# Side-chain swaps in a minibinder for D-ribose pyranase

A histidine on a loop stands out in a site otherwise rich in leucine, valine and alanine. The site belongs to the target, bacterial D-ribose pyranase, and an 81-residue minibinder faces it with two helices. Every structure and outcome here is a computed view of the interface, with no laboratory measurement behind it.

Target sequence: MSTNRIINGQLASLLARFRHVNTIAIVDGPFPTYPNVETVDLAVVLGLPSIPDVLSAILPHIEVSSVTMAAEFEAKVDAKVVGEYRKTISHLPLNIIAHEEFKLKVGQTLGIIHTGDNVPYSSVILNCG

Starting binder sequence: SSEDEEELLRAYREFMTRGRRDAAEAEAEIAAVRAASGGSGSSSARRREEAIYERLARRVREYLERWLGVLIRIMRRLRSQ

Co-folded model of the target and the binder:
């Protein structure tokens, strides 16, 4: 993701528009880029902020009905790490889909928050409705 | 408003600047720990490296929360108008 694509007021607009039937993606550092989807880059360094860091900061302020994650997360990542990541969303319904379908759905979101997270397949899609 | 956008921009720049500066400092500290231990993964060296990473992670979370705090205040002001 290019830092030249960071648009200064757009996270405020994105979160204000996060409403019923809208989705927002929070993606790991190496995740593919989507030039046609509004993206806010928060990556400080590889590993930081993590997706749980962003979730913990944002979830108290928005209404989320469910979370979508890739099936590969549980299948390919150490179970201890999976458990740690799931804590921030343990109160929300979780939908699991194949990573290839996940990547397509990210392209259809209202916007993308790009993190520095280095855990593979850890990206989430938040659904409000 | 343009004032809200400027405030958010300043807060974003501060988040990224402080975060990246602290990350560079932490990387240098870790390199020093590794050099002092000859590059071996002794348990003492690993604990020091973990402490450096944990401190960096805590600072990044604090900076993120401060920036999001500005964002949330702006959002609430706009919705209440």
């Amino acid at each position: 993701m290019s830092t030249n694509r960071i648009i200064n007021g757009q996270l405020a607009s994105l979160l204000a528009r996060f409403r019923h039937v809208n989705t927002i993606a929070i993606v790991d550092g190496p995740f593919p880029t989507y030039p046609n989807v509004e993206t806010v880059d928060l990556a400080v360094v590889l590993g930081l902020p993590s997706i749980p860091d962003v979730l913990s900061a944002i979830l108290p302020h928005i209404e989320v009905s469910s979370v979508t994650m890739a099936a590969e997360f549980e299948a390919k990542v150490d179970a201890k790490v999976v458990g740690e990541y799931r804590k921030t969303i343990s109160h929300l319904p979780l939908n699991i889909i194949a990573h290839e379908e996940f990547k397509l759905k990210v392209g259809q979101t209202l916007g993308i928050i790009h993190t520095g997270d280095n855990v593979p397949y850890s990206s989430v899609i938040l659904n409000c409705g | 408003s343009s004032e809200d956008e400027e405030e958010l921009l300043r807060a974003y720049r501060e988040f990224m600047t402080r975060g990246r500066r602290d990350a560079a400092e932490a990387e240098a500290e870790i390199a020093a720990v590794r050099a002092a231990s000859g590059g071996s993964g002794s348990s003492s060296a690993r604990r020091r490296e973990e402490a450096i990473y944990e401190r960096l992670a805590r600072r990044v979370r604090e900076y993120l929360e401060r920036w999001l705090g500005v964002l949330i205040r702006i959002m609430r002001r706009l919705r209440s108008q």

Each mutant is made from, and compared with, the current lead: the best design so far, initially the starting binder. All swaps are in the binder, and target residues are identified as such.

1. If the binder carries L9T+V60A, is it predicted to bind more strongly? Result: No, much more weakly, so the starting binder remains the current lead. Leu9 on helix 1 rests against target Asn8, and Val60 on helix 2 against target loop residues Leu48 and Pro49. The mutant cannot be placed reliably. Both swaps remove nonpolar surface, so either could be responsible.

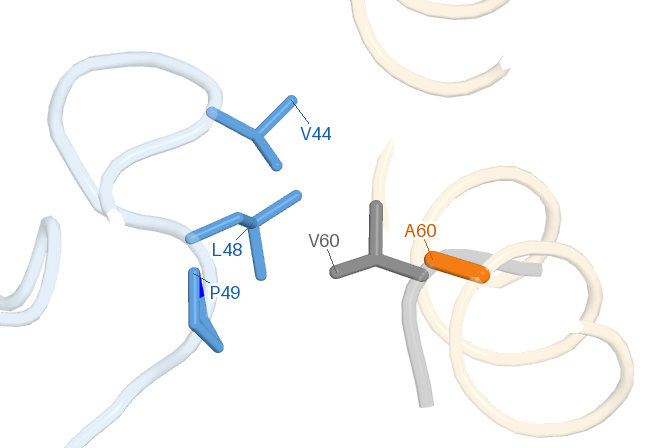
V60A overlaid on the earlier pose near target Val44, Leu48 and Pro49, with the old side chain gray, the new one orange and target residues blue. In every panel, a dashed line is a polar contact in that particular model; the text follows the consensus of the predictions, so the two can differ.

2. Plainly, does R61N+L71I help or harm predicted binding? Result: It harms it greatly, and the mutant is dropped. On helix 2, Arg61 forms a salt bridge with target Asp53, while Leu71 meets target helix residues Leu11, Ala12 and Leu15. No dependable pose emerges. Short, neutral asparagine may not reach the aspartate, and isoleucine's branch near the backbone may fit poorly.

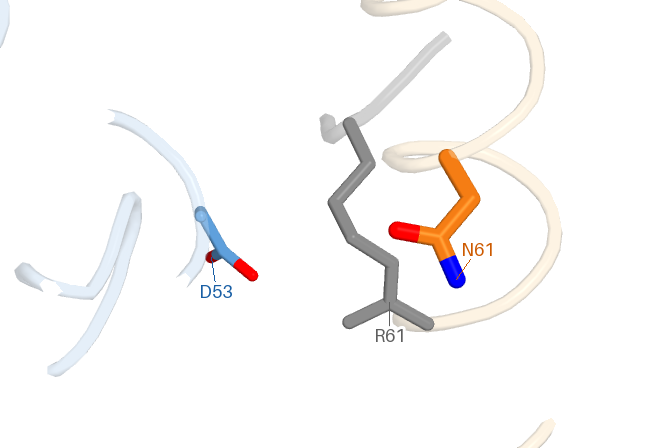
R61N overlaid on the earlier pose beside target Asp53.

3. Could L71A+R76F cost the binder some of its modelled grip? Result: No, the grip tightens, and this mutant becomes the current lead. Ala71 keeps target Leu11 and Ala12 but gives up Leu15. Phe76, also on helix 2, lies against target His61, which arginine only grazed. Elsewhere, Leu8, Val60 and Leu68 gain target Gln10, Val44 and Leu11 respectively, while Leu64 loses target Ala57. Alanine may let the helices settle differently, though neither swap is tested alone.

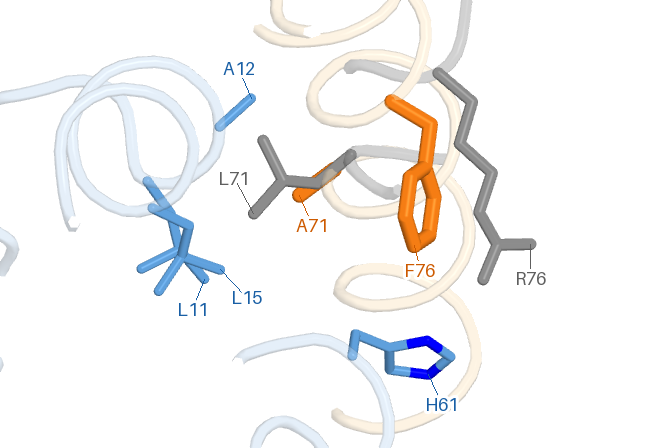
L71A+R76F with target Leu11, Ala12, Leu15 and His61.

4. What is the predicted effect of V60L+I74W on binding? Result: Negative, and strongly so; the current lead stays. Val60 nestles among target Val44, Leu48 and Pro49, and Ile74 on helix 2 touches target Ala12. Larger side chains may crowd these spots, but the mutant has no trustworthy pose to confirm it.

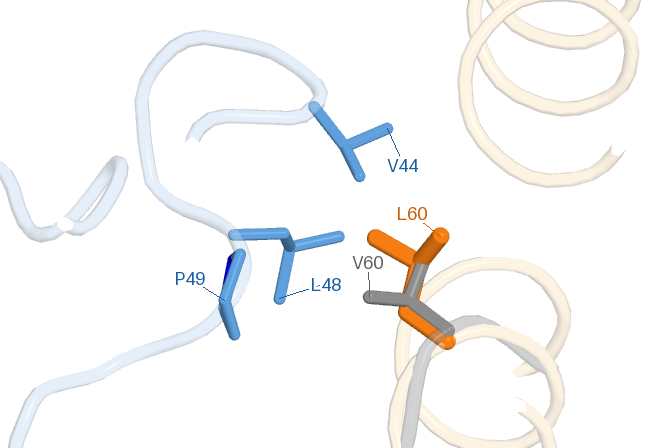
V60L overlaid on the earlier pose near target Val44, Leu48 and Pro49.

5. Up, down or flat: where does L9Q+F76R send predicted binding? Result: Up, and both swaps carry forward. Position 9 stays marginal, brushing target Asn8 instead of Gln10. The restored Arg76 replaces ring packing with a hydrogen bond to target His61, which plausibly suits that polar side chain. Met75 takes over contact with target Ala12 from Ala71. Evidently Phe76 is not needed to outrank the start.

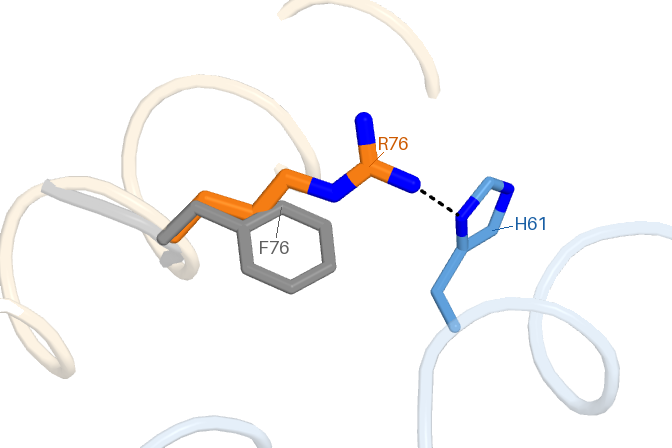
F76R beside target His61.

6. Would F15Q+I72L strengthen computed binding? Result: No, it weakens sharply, and neither swap is kept. Phe15 on helix 1 covers target Leu42, Val44 and Pro49, while Ile72 on helix 2 leans on target His61. The mutant finds no convincing placement. Polar glutamine is probably a poor substitute on that greasy patch, although I72L may contribute.

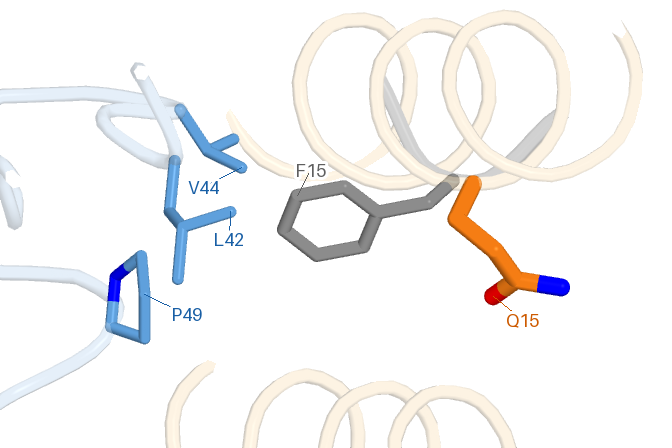
F15Q overlaid on the earlier pose near target Leu42, Val44 and Pro49.

7. Is Y53M+R79W expected to help or harm binding? Result: It harms it, so the current lead holds. On helix 2, Tyr53 touches target Leu48, whereas Met53 has no lasting partner. Arg79 hydrogen-bonds to the backbone of target Leu15 and Phe18; Trp79 retains only the packing against target Ala16. Arg76 also loses its hydrogen bond. These losses seem to outweigh any relief from removing a positive charge near target Arg19.

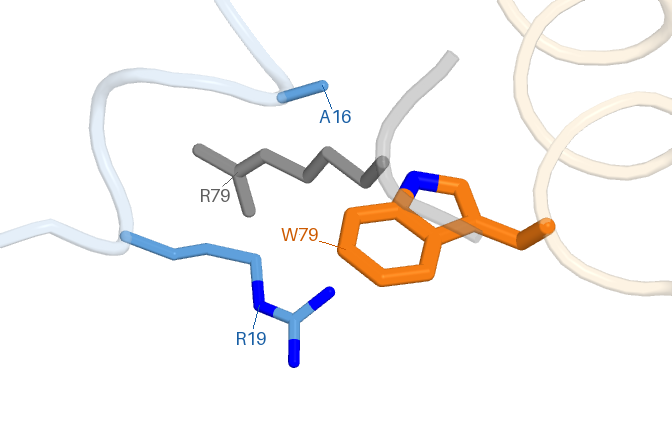
R79W near target Ala16 and Arg19, with the old binder overlaid on the new pose.

8. Could Y53M+V60Y cost the binder some predicted grip? Result: Yes, a great deal, and the mutant is set aside. Met53 gives up target Leu48 and merely skims Leu46. Tyr60 keeps valine's partners and adds a hydrogen bond to the backbone of target Leu42. However, Arg20 loses its bond to the backbone of target Ala43, and binder Ala57 leaves target Leu48. The ring may be wedging neighbouring contacts apart.

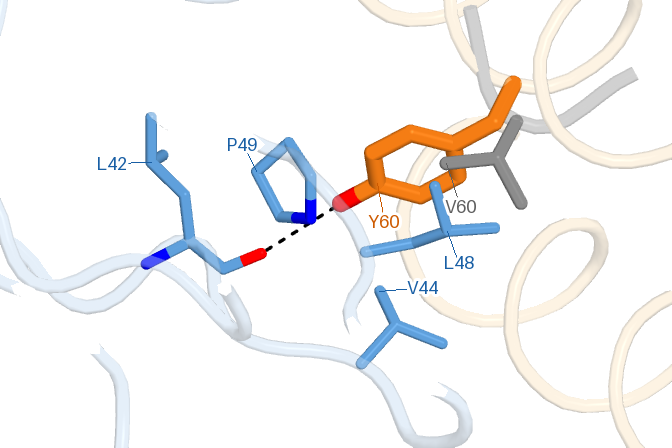
V60Y with target Leu42, Val44, Leu48 and Pro49.

9. What is the effect of G19A+R76E on modelled binding? Result: Negative; the current lead is unchanged. Ala19 on helix 1 presses on target Val44, which glycine hardly reached, but Arg20 and Val60 lose that contact and Met16 loses target Leu42. Glu76 only brushes target His61, without arginine's hydrogen bond. Either the added methyl group or the missing bond could explain the decline.

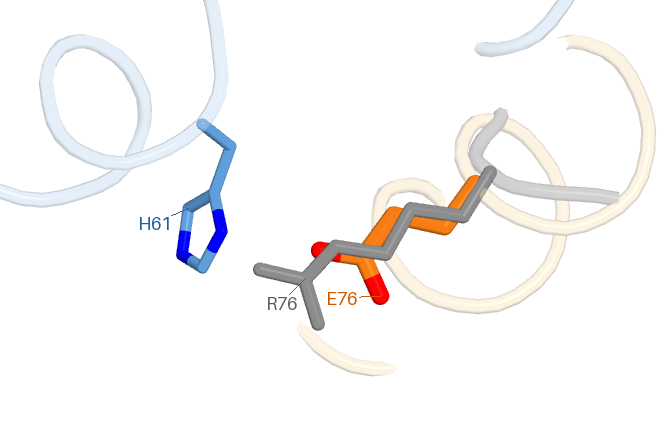
R76E beside target His61.

10. Is predicted binding up, down or flat with M16K+A57L? Result: Down, steeply, and both swaps are discarded. Met16 on helix 1 lies against target Leu42 and Val44. Lys16 instead forms a salt bridge with target Asp41 and hydrogen bonds to the backbone of target Asp41 and Ala43. Leu57 on helix 2 keeps alanine's contact with target Leu48. Arg20 loses its backbone bond, and Val60 and Leu64 lose some packing. The new polar links apparently cannot repay these losses.

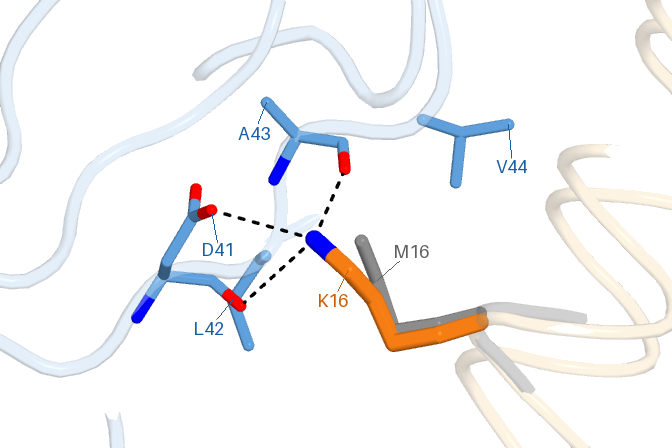
M16K with target Asp41, Leu42, Ala43 and Val44.

11. If the binder carries I72H+R79I, is stronger binding expected? Result: No, it weakens instead, and the current lead stays. His72 preserves isoleucine's packing against target His61 and adds a hydrogen bond. Ile79 touches target Arg19, but its side chain cannot make arginine's bonds to the target backbone. That may be the greater loss, along with thinner packing on target Leu11 and Ala12.

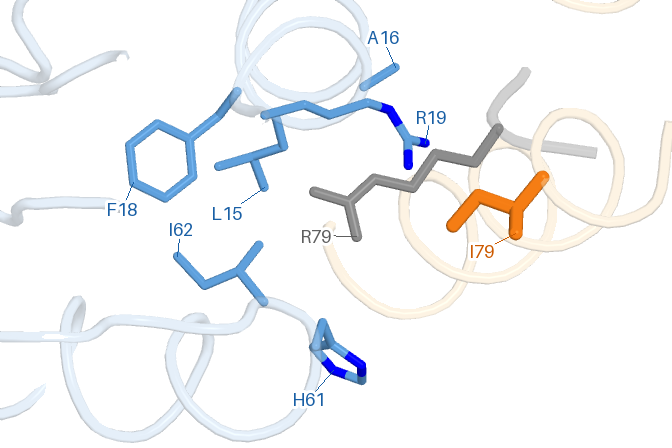
R79I with target Leu15, Ala16, Phe18 and Arg19.

12. Does E27A+A36S help or harm computed binding? Result: It harms it severely, and the mutant is dropped. Neither Glu27 nor Ala36, both on helix 1, has a persistent target contact, and the mutant cannot be positioned with confidence. The contacts do not explain this outcome.

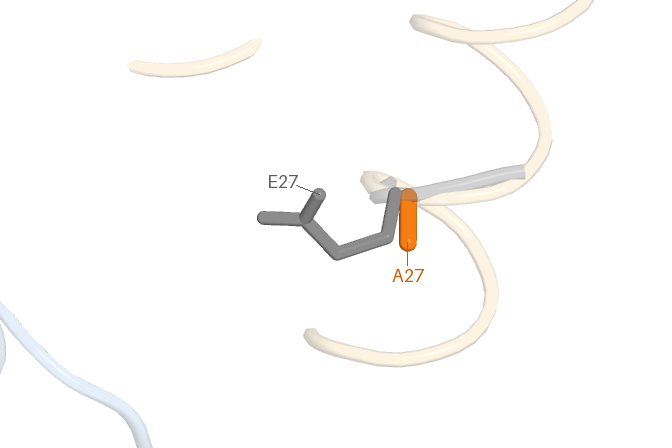
E27A overlaid on the earlier pose, with no target residue close enough to draw.

13. Might R20V+L56A cost some of the modelled grip? Result: Yes, it loosens greatly, so neither swap is kept. Val20 on helix 1 still touches target Val44 but forfeits the hydrogen bond to the backbone of target Ala43. Ala56 on helix 2 scarcely reaches target Leu48, where leucine made contact. Phe15, Met16 and Val60 also lose packing. Despite gains elsewhere, shorter side chains appear to hold this loop less well.

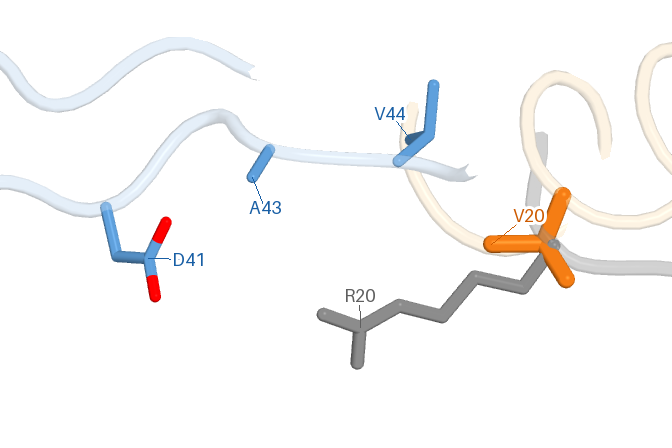
R20V with target Asp41, Ala43 and Val44.

14. What effect is R61K+W67F predicted to have on binding? Result: Positive, and strongly so; this mutant becomes the current lead. Lys61 rests against target Asp53 without arginine's salt bridge. Phe67 on helix 2 keeps tryptophan's contacts with target Leu11 and Leu42 but releases Val40, and Tyr12 gains target Leu42. The smaller ring may allow a closer fit, though the credit cannot be divided between the swaps.

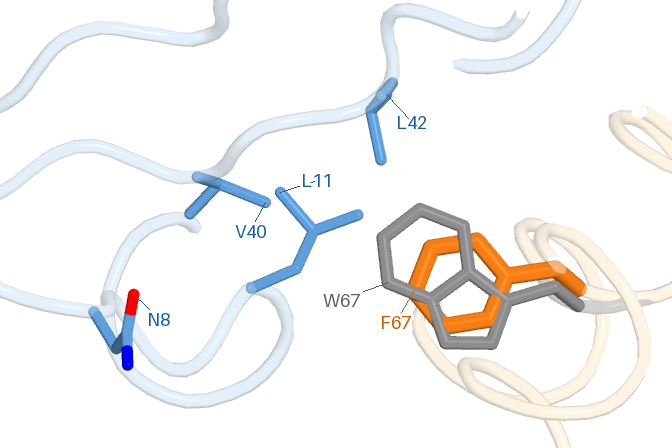
W67F with target Asn8, Leu11, Val40 and Leu42.

15. Up, down or flat: how does K61A+A71M move expected binding? Result: Far down, and the current lead holds. Lys61 meets target Asp53 and Ala71 meets target Leu11, but the mutant has no reliable pose. Alanine at 61 may be too short to reach its partner, while methionine returns bulk to position 71, where a small residue may fit better.

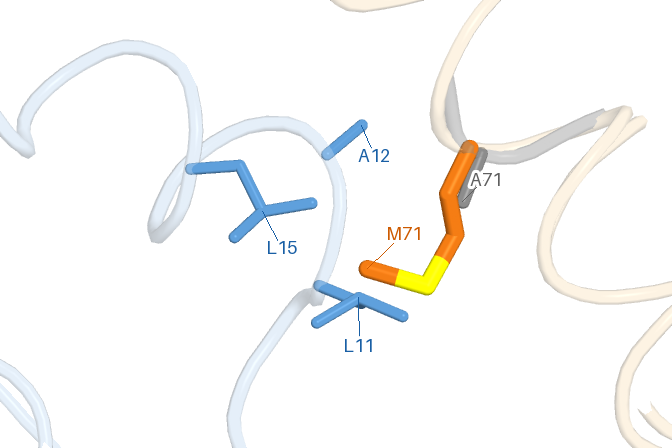
A71M overlaid on the earlier pose near target Leu11, Ala12 and Leu15.

16. Would E5Q+L56R make predicted binding stronger? Result: No, much weaker, and the mutant is set aside. Glu5 on helix 1 only grazes target Gln10, whereas Leu56 sits against target Leu48. With no credible placement to inspect, a reasonable guess is that charged arginine suits that nonpolar contact poorly.

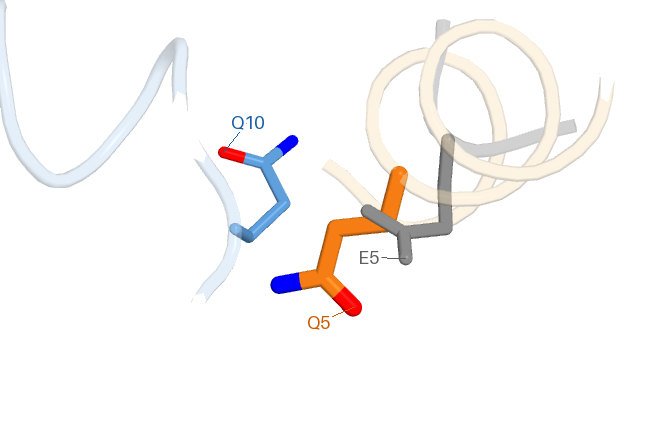
E5Q overlaid on the earlier pose beside target Gln10.

17. Plainly, does M75I+R79M help or harm modelled binding? Result: It harms it badly, and both swaps are discarded. Ile75 on helix 2 retains methionine's contacts with target Ala12, Leu15 and Ala16. Met79 loses arginine's backbone hydrogen bonds and just skims target Ala16 and Arg19. Tyr12 parts from target Leu42, and Leu68 from target Ala57 and Ile58. The missing bonds are a plausible cause, though isoleucine's shape may also matter.

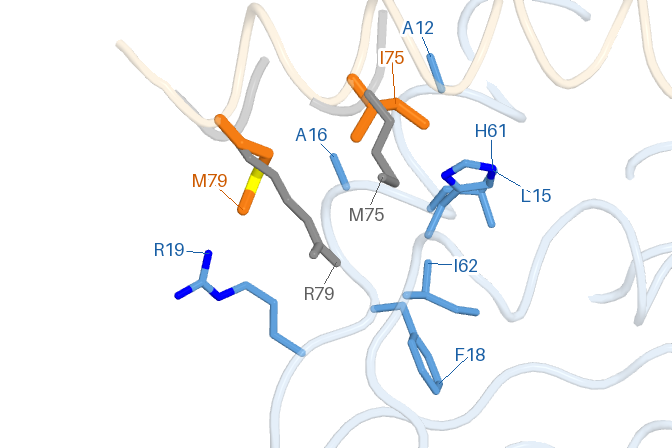
M75I+R79M with target Ala12, Leu15, Ala16, Phe18 and Arg19.

18. Could E5K+V60W cost the binder some of its computed grip? Result: Yes, it loosens drastically, and the current lead stays. Glu5 hardly reaches target Gln10, while Val60 fits among target Val44, Leu48 and Pro49. No dependable pose emerges. Tryptophan is probably too large there, although the charge reversal at position 5 cannot be excluded.

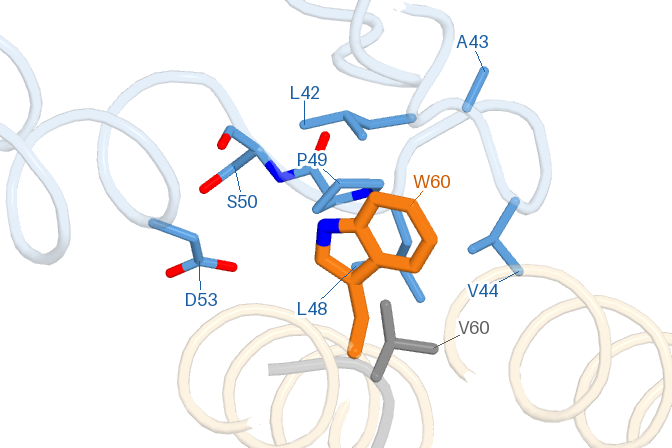
V60W overlaid on the earlier pose near target Val44, Leu48 and Pro49.

19. What, is the expected effect of E27D+I72P on binding? Result: Negative, by a wide margin, and neither swap is kept. Asp27 loses glutamate's faint contact with target Val45. Pro72 still touches target His61, but Arg76 loses its hydrogen bond there and Leu78 leaves target Ala12, even as Leu68 gains target Leu11. Proline lacks a backbone amide hydrogen and may distort helix 2.

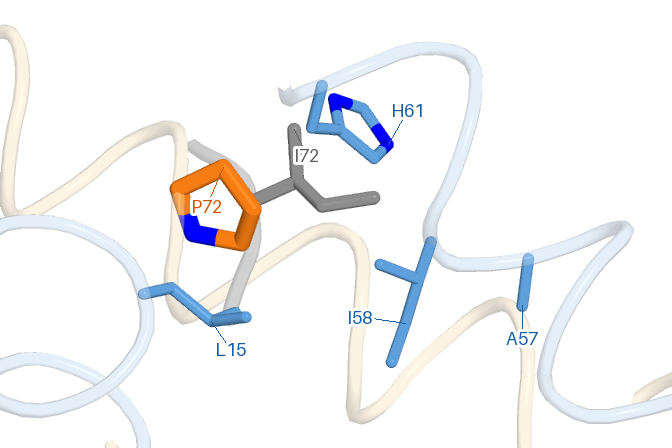
I72P with target Leu15, Ala57, Ile58 and His61.

The best design overall is mutant 14, which differs from the start by L9Q+R61K+W67F+L71A. It ranks far above the start, and its interface is predicted with confidence.

Final binder sequence: SSEDEEELQRAYREFMTRGRRDAAEAEAEIAAVRAASGGSGSSSARRREEAIYERLARRVKEYLERFLGVAIRIMRRLRSQ

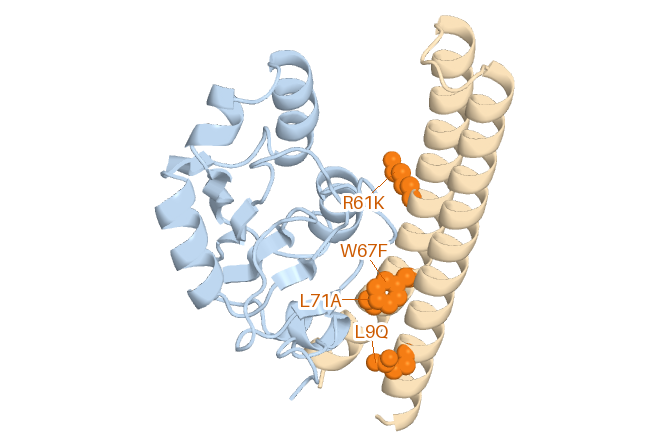
The whole final complex, with the target pale blue, the binder pale orange and side chains that differ from the start as orange spheres.

The predictions favor a closely fitted nonpolar core, although paired swaps make each position's preference an inference. Tyr12, Phe15 and Met16 cover target Leu42, while Leu56, Ala57 and Val60 gather around target Leu48. Leu64 and Leu68 follow the target helix from Asp53 to Ile58, and Ile72 meets target His61. Phe67 and a small Ala71 face target Leu11, with Ile74, Met75 and Leu78 continuing along that target helix. Valine looks well sized at 60, since every mutant replacing it fares far worse.

Around this core, the predictions favor long hydrogen-bond donors: Arg20 for the backbone of target Ala43, Arg76 for target His61, and Arg79 for the backbone of target Leu15 and Phe18. Lysine serves at 61, beside target Asp53, even without a salt bridge. The things to avoid appear to be polar or charged residues at 15, 16 and 56, short ones at 61, extra bulk at 60 and 71, and proline within helix 2.